Editing a nanobody against glucosidase 2 subunit beta-like

The target is glucosidase 2 subunit beta-like, from Euteleostomi, possibly a single domain of it: MLFCTLTVLAAEETRDDYRLTEKHLYQIKEDIRKLEEELSMDFGPHHEFVFMHRECYEITNEYVYKICPFHKVTQKSKQGGMETLLGVWGSWAGSEENKYSMMKFEDGAPCWQGPYRSVQVKLLCGEQTAVMSSAEPSHCEYLFELQTPAACNQPAPALKHEEL

The binder starts as this nanobody, numbered sequentially along its chain: QVQLVESGGGLVQAGGSLKVSCAASGRALSELNTAWFRQAPGKEREFVSGISDSGYTFYADSVKGRFTISRDNTKNTVSLQMDSLKPEDTAVYYCAAVPPDESSTPDPDDMSYWGQGTQVTVSS

Backbone model:
């Protein structure tokens, strides 16, 4: 008679690295999810906008505004202090003709008697990447104009002429 | 560190006009949401009018069209022009302010700074 005695079960129990493996698996799954998020970012059909990733562009007006494409937009007092979140990267929100003409950032800080803060960034063709203007055309809805060489070659939709 | 001081209250006949002002020190009102509240005897403090840090204005329904809020950034003051005053407008008027990222509503309990109030009395 075999006294399995749990020699097999003890081997399975000494393989109780299952719990460590489960923690490791969870971490791997989170790492994969994060990487898939980054890989799903739309930097343009030819990756024209990838150079903006992890870059920030500033304009000073009523506040110091900081626009970080694909990340967030913030403002702070010209005297310094804490930043107020105006929006987190949402999506490209341009026209049907050119979706890359506008960036949308949403879910900013709460707004007094208004919606949560949000931002639109209008992209314009220019020789250098720079923020050219800032405005708040509706309460807590901000509009910036950002010029960039990456916006110079956005063609009209190919509905007119497909190429090989 | 922020101090608010109201002025301009007084006695006025119904249908008349009055302007109350709120002077701030310690911080620019252009970096705060500022509101006027009022409290009549035996009543809760109620919102009257507000102006956001960026200059958007808000009014309670009971005062729309009669009251106008404005801000002078040079003097660091917020003013409330009250026209077509009614006896129901009789109250102590309070200036209050809050940083723009701390509240989504002009609730008295959410205000960070308060003035001492100024009496407005509208006689029949």
């Amino acid at each position: 008679m075999l006294f399995c005695t749990l020699t097999v079960l003890a081997a399975e129990e000494t393989r109780d690295d299952y719990r460590l493996t489960e923690k490791h698996l969870y971490q791997i799954k989170e790492d994969i999810r994060k990487l898939e998020e980054e890989l799903s970012m739309d930097f343009g059909p030819h990756h024209e906008f990838v150079f903006m990733h992890r870059e920030c562009y500033e304009i000073t007006n009523e506040y110091v505004y900081k626009i970080c494409p694909f990340h967030k937009v913030t403002q702070k007092s010209k005297q310094g202090g804490m930043e107020t979140l105006l929006g987190v990267w949402g999506s490209w929100a341009g026209s049907e003709e050119n979706k890359y003409s506008m960036m949308k950032f949403e879910d900013g800080a709460p707004c007094w008697q208004g919606p949560y803060r949000s931002v639109q960034v209008k992209l314009l063709c220019g020789e250098q990447t720079a923020v050219m203007s800032s405005a708040e055309p509706s309460h807590c809805e901000y509009l910036f104009e950002l010029q960039t060489p990456a916006a110079c070659n956005q063609p009209a939709p190919a509905l007119k002429h497909e190429e090989l | 560190q922020v101090q608010l001081v109201e002025s301009g209250g007084g006695l006025v006949q119904a249908g008349g006009s009055l302007k109350v002002s709120c002077a701030a020190s310690g911080r620019a009102l252009s970096e705060l949401n500022t509101a006027w509240f009022r409290q009549a005897p035996g009543k809760e403090r109620e919102f009257v009018s507000g102006i956001s840090d960026s200059g958007y204005t808000f009014y309670a329904d009971s005062v729309k069209g009669r009251f106008t809020i404005s801000r002078d950034n040079t003097k660091n003051t917020v003013s409330l022009q009250m026209d077509s005053l009614k006896p129901e407008d009789t109250a102590v008027y309070y200036c209050a302010a809050v940083p723009p990222d701390e509240s989504s509503t002009p609730d008295p309990d959410d205000m960070s700074y308060w003035g001492q109030g100024t009496q407005v009395t509208v006689s029949s």

Every structure and every effect on binding here is a computed prediction, and none has been measured.

Is a binder with isoleucine in place of Pro100 and arginine in place of Glu102 worse at binding than the starting sequence? No, it is predicted to be better, and it becomes the parent sequence. In CDR3, Pro100 only grazes the target, whereas Ile100 rests against the target's Thr84 and hydrogen-bonds through its backbone to Arg117. Position 102 makes no steady contact either way. Shedding proline's rigid ring may let the loop settle, though the charge reversal could also contribute.

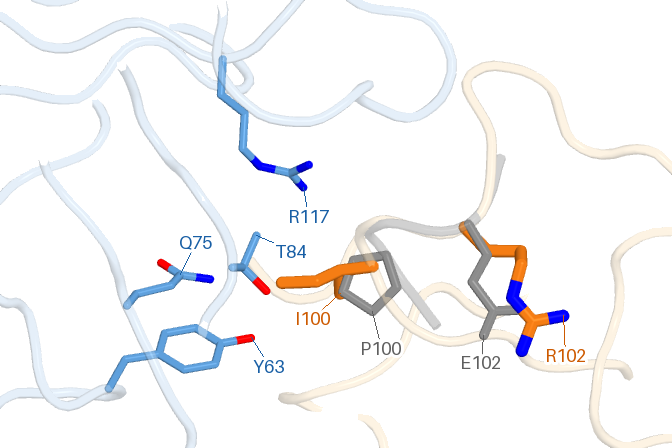
Isoleucine replaces Pro100 and arginine replaces Glu102, with old side chains gray, new ones orange, and target residues, including Thr84 and Arg117, blue. Dashes in these pictures mark polar contacts in a single prediction; the text goes by what most predictions agree on, which may be fewer bonds.

Do proline in place of Ser54 and valine in place of Tyr56 make the association less stable? Yes, far less stable in the prediction. In the parent's CDR2, Ser54 hydrogen-bonds to the target's Glu136, while Tyr56 bonds to the target backbone at Glu136 and Pro137 and lies against Ser138 and His139. The variant cannot be placed reliably, so blaming the lost hydroxyls or a stiffened loop is only inference.

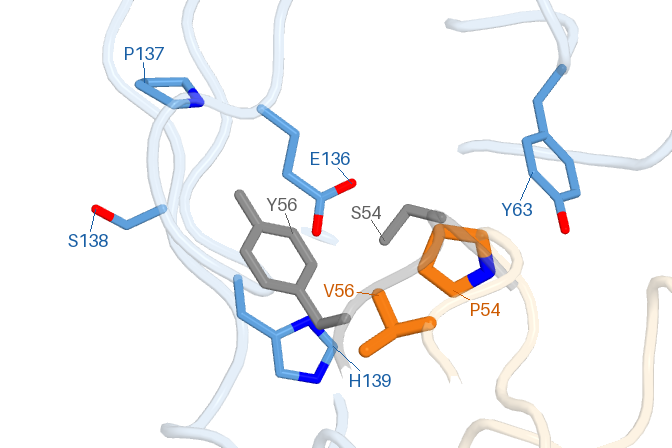
Proline replaces Ser54 and valine replaces Tyr56, shown with target residues Glu136 through His139.

Are tyrosine in place of Asp53 and aspartate in place of Thr105 beneficial, detrimental or neutral? Neutral, as modelled, so the parent stays. Tyr53 leans on the target's Tyr63 and adds hydrogen bonds to Gln75 and Tyr142, while position 105 keeps its backbone bond to the target's Trp112. The binder's Glu31, however, slips off Tyr63, perhaps offsetting the gains.

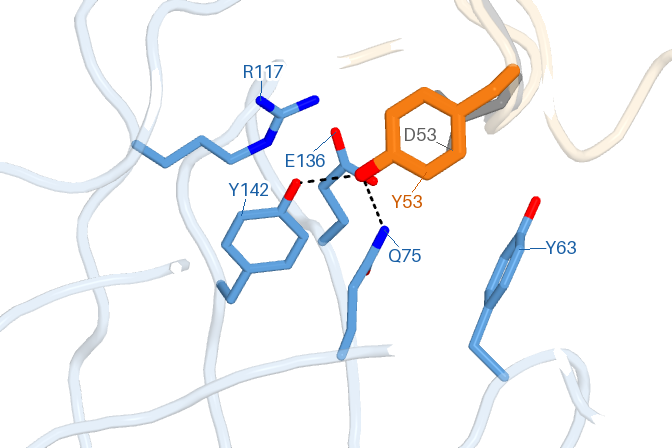
Tyrosine replaces Asp53, shown with the target's Tyr63, Gln75 and Tyr142.

Is binding worse with lysine in place of Ser54 and leucine in place of Tyr56? No, predicted binding improves, and both edits carry forward. Lys54 stretches along the target's Glu62 and Tyr63, forms salt bridges with Glu62 and Glu136, and hydrogen-bonds to Tyr65. Leu56 keeps only the contact with the target's His139, and the binder's Met111 eases off Trp112. A long, positive side chain between acidic residues plausibly outweighs those losses.

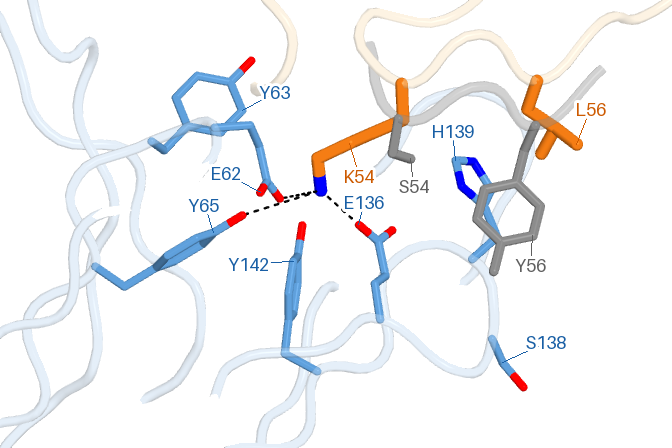
Lysine replaces Ser54 and leucine replaces Tyr56, shown with the target's Glu62, Tyr65, Glu136 and His139.

Do tyrosine in place of Thr34 and glutamate in place of Asp53 destabilize the complex? Yes, its computed stability falls sharply. Position 34, in CDR1, only brushes the target's Trp112 before and after. Glu53 trades the target's Tyr63 for a salt bridge with Arg117, and the neighboring Lys54 loses the target's Glu62 and Tyr65. The new charge pair may come at the expense of a better arrangement.

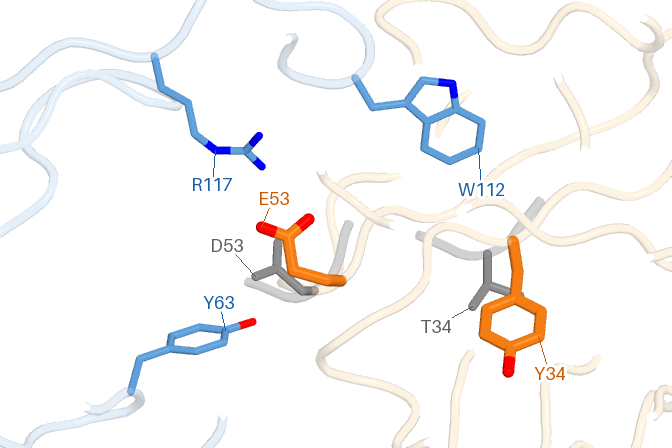
Tyrosine replaces Thr34 and glutamate replaces Asp53, shown with the target's Tyr63, Trp112 and Arg117.

Would serine in place of Lys54 and proline in place of Ile100 help, hurt or change nothing? They are predicted to hurt badly. Restoring these starting residues removes the charge that pairs with the target's glutamates and constrains the backbone that bonds to its Arg117. No dependable pose emerges, and the two effects cannot be separated.

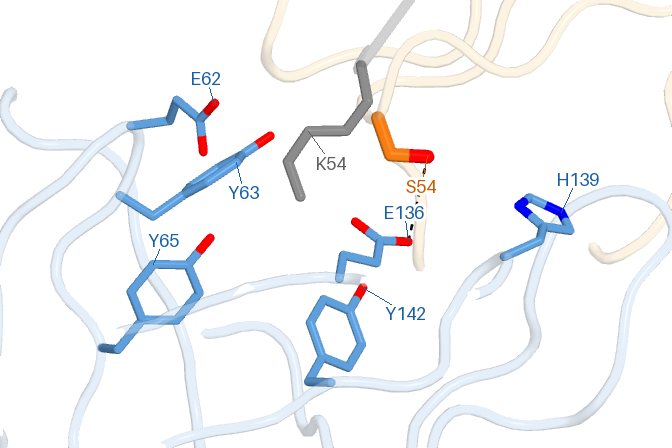
Serine replaces Lys54, shown with the target's Glu62, Tyr65 and Glu136.

Is a variant with methionine in place of Ser104 and leucine in place of Met111 a poorer binder? Yes, it is expected to be far poorer. Position 104 exchanges its backbone pairing with the target's Gln113 for a bond to Trp112, and Leu111 finds no steady partner. The binder's Thr105 also lets go of Trp112, and its Asp101 leaves the target's Thr84, suggesting a wider shift in CDR3.

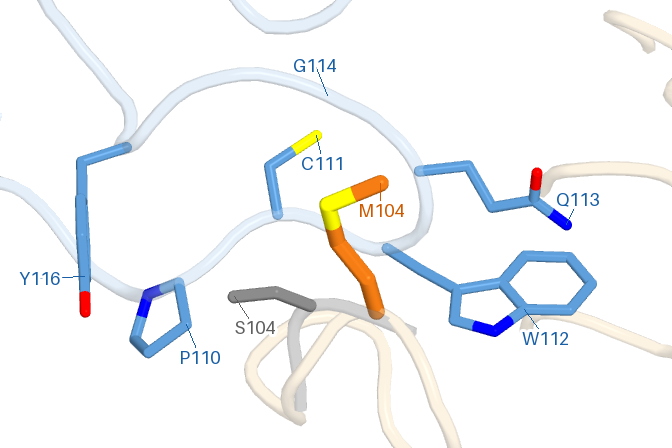
Methionine replaces Ser104, shown with the target's Trp112 and Gln113.

Do threonine in place of Leu56 and valine in place of Ile100 loosen the association? Yes, greatly, according to the prediction. Yet Thr56 still meets the target's His139, and Val100 keeps the backbone bond to the target's Arg117. The binder's Asp101 loses a hydrogen bond to Thr84, but the contacts hardly explain so large a drop.

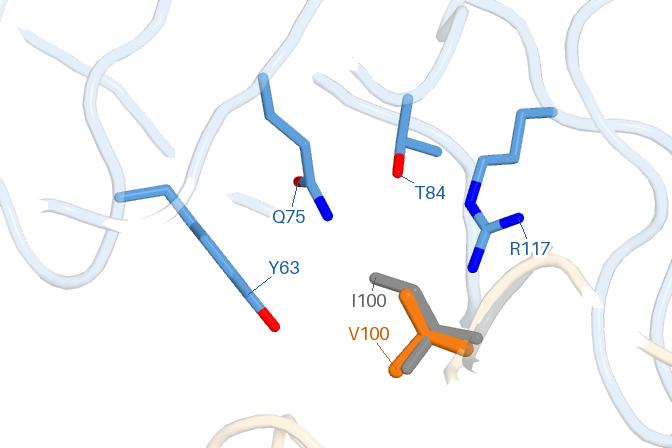
Valine replaces Ile100, shown with the target's Thr84 and Arg117.

Which describes tyrosine in place of Asp53 with phenylalanine in place of Thr105: beneficial, detrimental or neutral? Strongly detrimental, as computed. Tyr53 now hydrogen-bonds to the target's Arg117, Phe105 loses the backbone bond to the target's Trp112, and Lys54 parts from the target's Glu62. Fresh CDR3 contacts with Trp112 apparently cannot compensate. Tyr53 is tolerated in the earlier round, but with a different parent and companion edit.

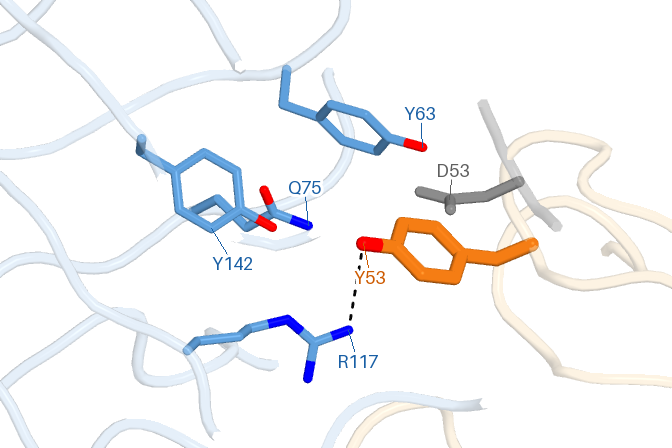
Tyrosine replaces Asp53, shown with the target's Tyr63 and Arg117.

Is binding worse with isoleucine in place of Phe58, aspartate in place of Pro99 and serine in place of Thr105? No, it is predicted to be better, and all three enter the parent sequence. Ile58 still sits against the target's Trp112 and Gln113, Ser105 keeps the backbone bond to Trp112, and position 99 remains without a steady partner. Elsewhere in the binder, Ser103 and Met111 gain contact with Trp112 as Ala35 loses it, while hydrogen bonds to the target's Tyr65 and Thr84 lapse. CDR3 may fit around the tryptophan better, but no single edit can take the credit.

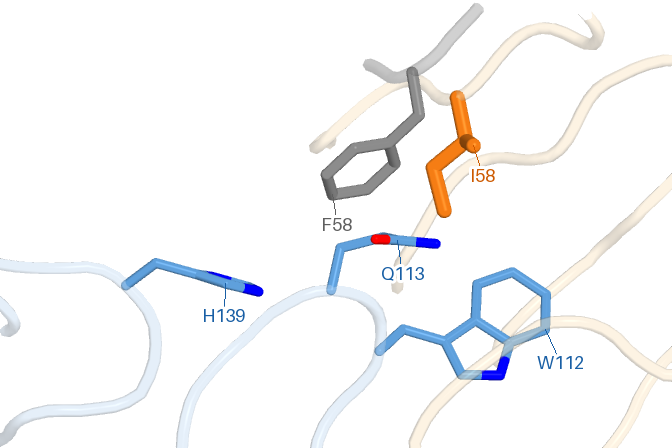
Isoleucine replaces Phe58, shown with the target's Trp112, Gln113 and His139.

Do serine in place of Asn33, asparagine in place of Gly50 and histidine in place of Ser103 make the complex less stable? Yes, far less in the prediction, which settles on no clear pose. All three parent residues lie by the target's Trp112: Asn33 presses against it, Gly50 skims it and Ser103 hydrogen-bonds to it. Shrinking one while enlarging the others may spoil the fit around the ring.

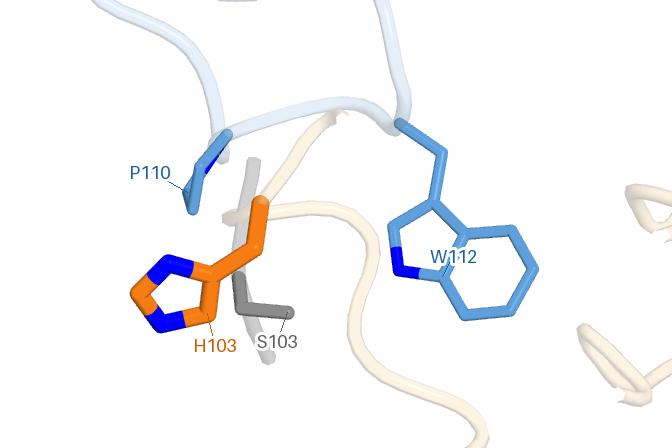
Histidine replaces Ser103, overlaid on the parent's pose with the target's Pro110 and Trp112.

Are asparagine in place of Thr34 and glycine in place of Lys54 helpful, harmful or neutral? Very harmful to predicted binding, with the variant's placement left uncertain. Thr34 scarcely reaches the target, so the likelier cause is that glycine cannot form lysine's salt bridges with the target's Glu62 and Glu136, although Asn34 could disturb the binder itself.

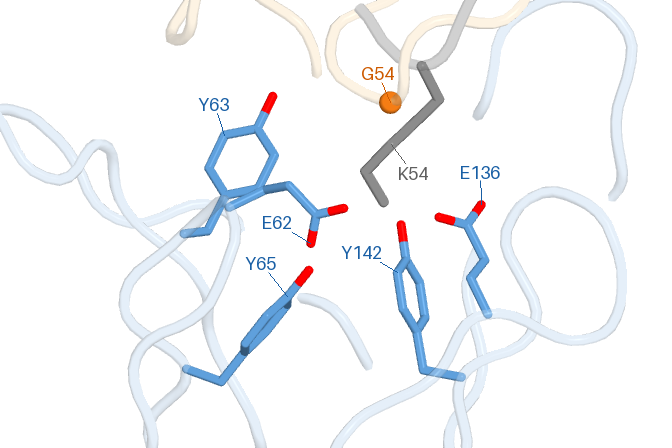
Glycine replaces Lys54, shown with the target's Glu62, Tyr63 and Glu136.

Does the nanobody bind worse with tyrosine in place of Thr34 and serine in place of Asp53? Yes, far worse as modelled, with no trustworthy pose to inspect. Serine may be too short to keep aspartate's hydrogen bond to the target's Tyr63. Tyr34 also appears in an earlier large loss, so its bulk is another suspect.

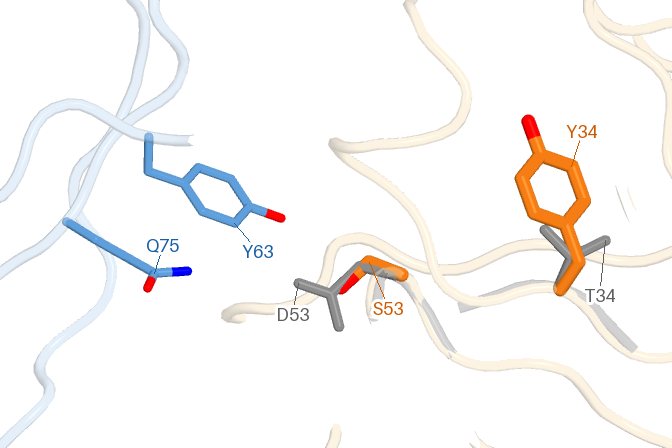
Tyrosine replaces Thr34 and serine replaces Asp53, overlaid on the parent's pose with the target's Tyr63 and Gln75.

Do tyrosine in place of Glu31, valine in place of Asn33 and tryptophan in place of Ile51 weaken the association? Yes, the predicted association is much weaker and its geometry unresolved. The parent's Glu31 lies against the target's Tyr63 and hydrogen-bonds to Ser77, and its Asn33 supports Trp112. The edits may disrupt that CDR1 surface, or tryptophan may crowd the binder at position 51, which hardly meets the target.

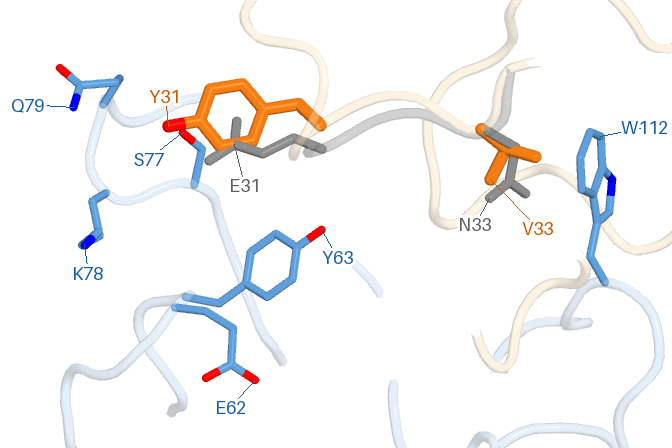
Tyrosine replaces Glu31 and valine replaces Asn33, overlaid on the parent's pose with the target's Tyr63, Ser77 and Trp112.

Do asparagine in place of Ser30 and glycine in place of Ser103 count as beneficial, detrimental or neutral? Neutral in the prediction, so neither is kept. Position 30 only skims the target's Tyr63 either way. Gly103 gives up the hydrogen bond to the target's Trp112, which suggests that this bond is dispensable.

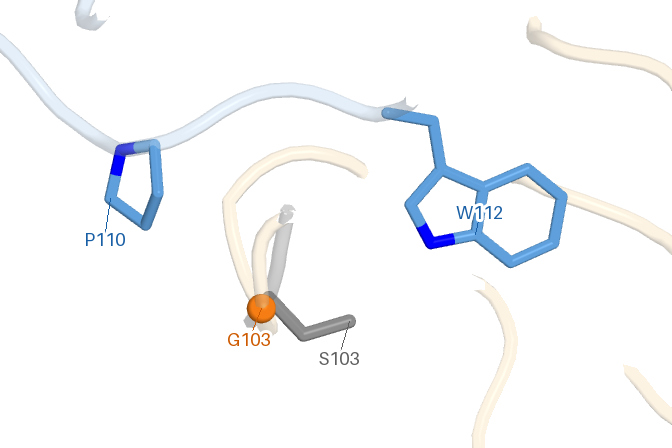
Glycine replaces Ser103, shown with the target's Pro110 and Trp112.

Is binding poorer with serine in place of Ala35, lysine in place of Arg102 and aspartate in place of Ser104? Yes, it is computed to be far poorer, and no convincing pose is found. The parent's Ala35 and Arg102 make only glancing contact, but its Ser104 pairs backbone to backbone with the target's Gln113. A charge there may upset that close approach.

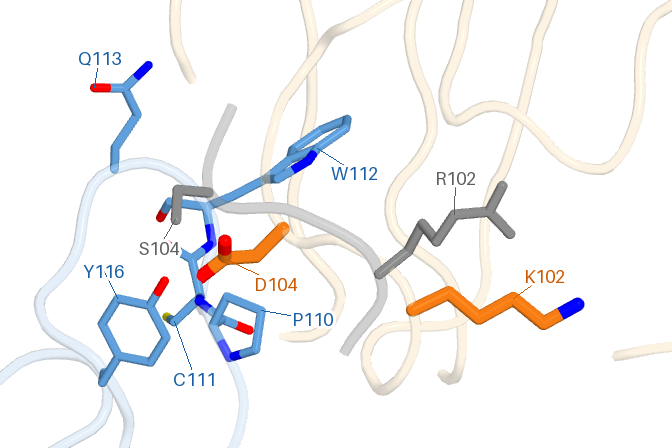
Lysine replaces Arg102 and aspartate replaces Ser104, overlaid on the parent's pose with the target's Pro110, Trp112 and Gln113.

Do arginine in place of Lys54, phenylalanine in place of Ile100 and methionine in place of Asp101 destabilize the association? Yes, severely, as predicted. Arg54 keeps the salt bridge to the target's Glu136 but loses Glu62. Phe100 spreads across the target's Tyr63, Gln75, Lys76 and Thr84, and Met101 moves to the target's Cys111, Trp112 and His139. Meanwhile the binder's Glu31 loses Ser77, so the larger side chains seem to win contacts by displacing useful ones.

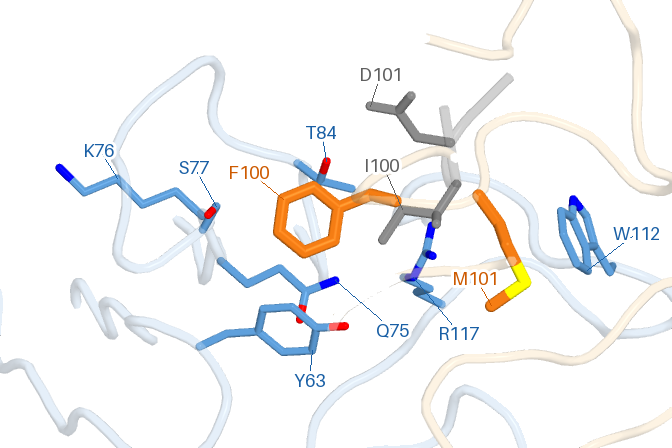
Phenylalanine replaces Ile100 and methionine replaces Asp101, shown with the target's Tyr63, Thr84, Trp112 and Arg117.

Are leucine in place of Asn33 and leucine in place of Pro106 a gain, a loss or neither? A large predicted loss, with no reliable placement on the target. Both parent residues nestle against the target's Trp112. Leucine is hydrophobic, but it probably reproduces neither asparagine's compact fit nor proline's hold on the loop's shape.

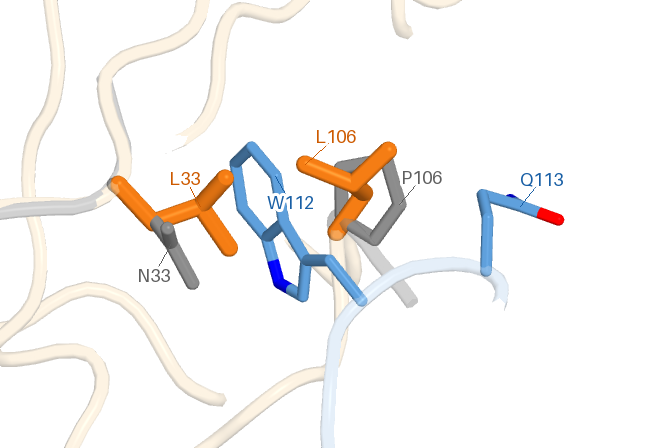
Leucines replace Asn33 and Pro106, overlaid on the parent's pose with the target's Trp112 and Gln113.

The best design overall carries Lys54, Leu56, Ile58, Asp99, Ile100, Arg102 and Ser105, has a confidently modelled interface, and is predicted to bind far better than the start: QVQLVESGGGLVQAGGSLKVSCAASGRALSELNTAWFRQAPGKEREFVSGISDKGLTIYADSVKGRFTISRDNTKNTVSLQMDSLKPEDTAVYYCAAVDIDRSSSPDPDDMSYWGQGTQVTVSS

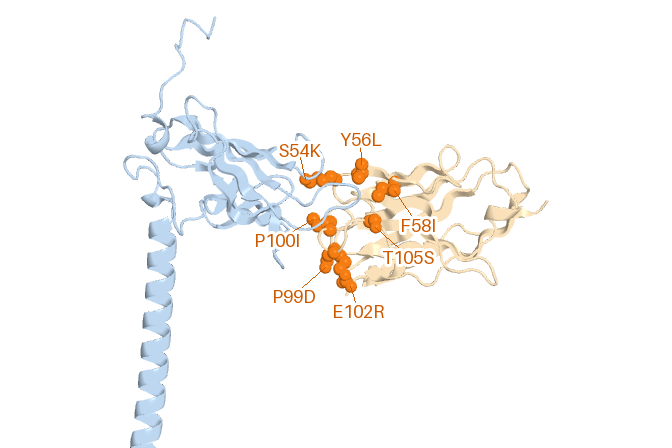
The final complex shows the target in pale blue and the binder in pale orange, with side chains that differ from the start as orange spheres.

What, then, does this target want from a binder? The predictions favor a close fit around its Trp112, supplied by the binder's Asn33 and the nonpolar Ile58, Pro106 and Met111. They favor small residues at binder positions 103 to 105, where the backbone bonds to the target's Trp112 and Gln113. At position 54 they favor a lysine that reaches both Glu62 and Glu136 on the target, with leucine at 56 against the target's His139. The binder's acidic Glu31 and Asp53 hold the patch around Tyr63 and Ser77, while its Ile100 and Asp101 cover Thr84, with the Ile100 backbone bonding to Arg117.

The predictions disfavor variants that pull position 54 from the target's Glu62, enlarge the binder's Ser103 or Ser104, or replace its Asn33, Thr34 or Ile100. Because every edit comes with others, these are lessons about combinations, and the favored combinations add contacts while keeping that core intact.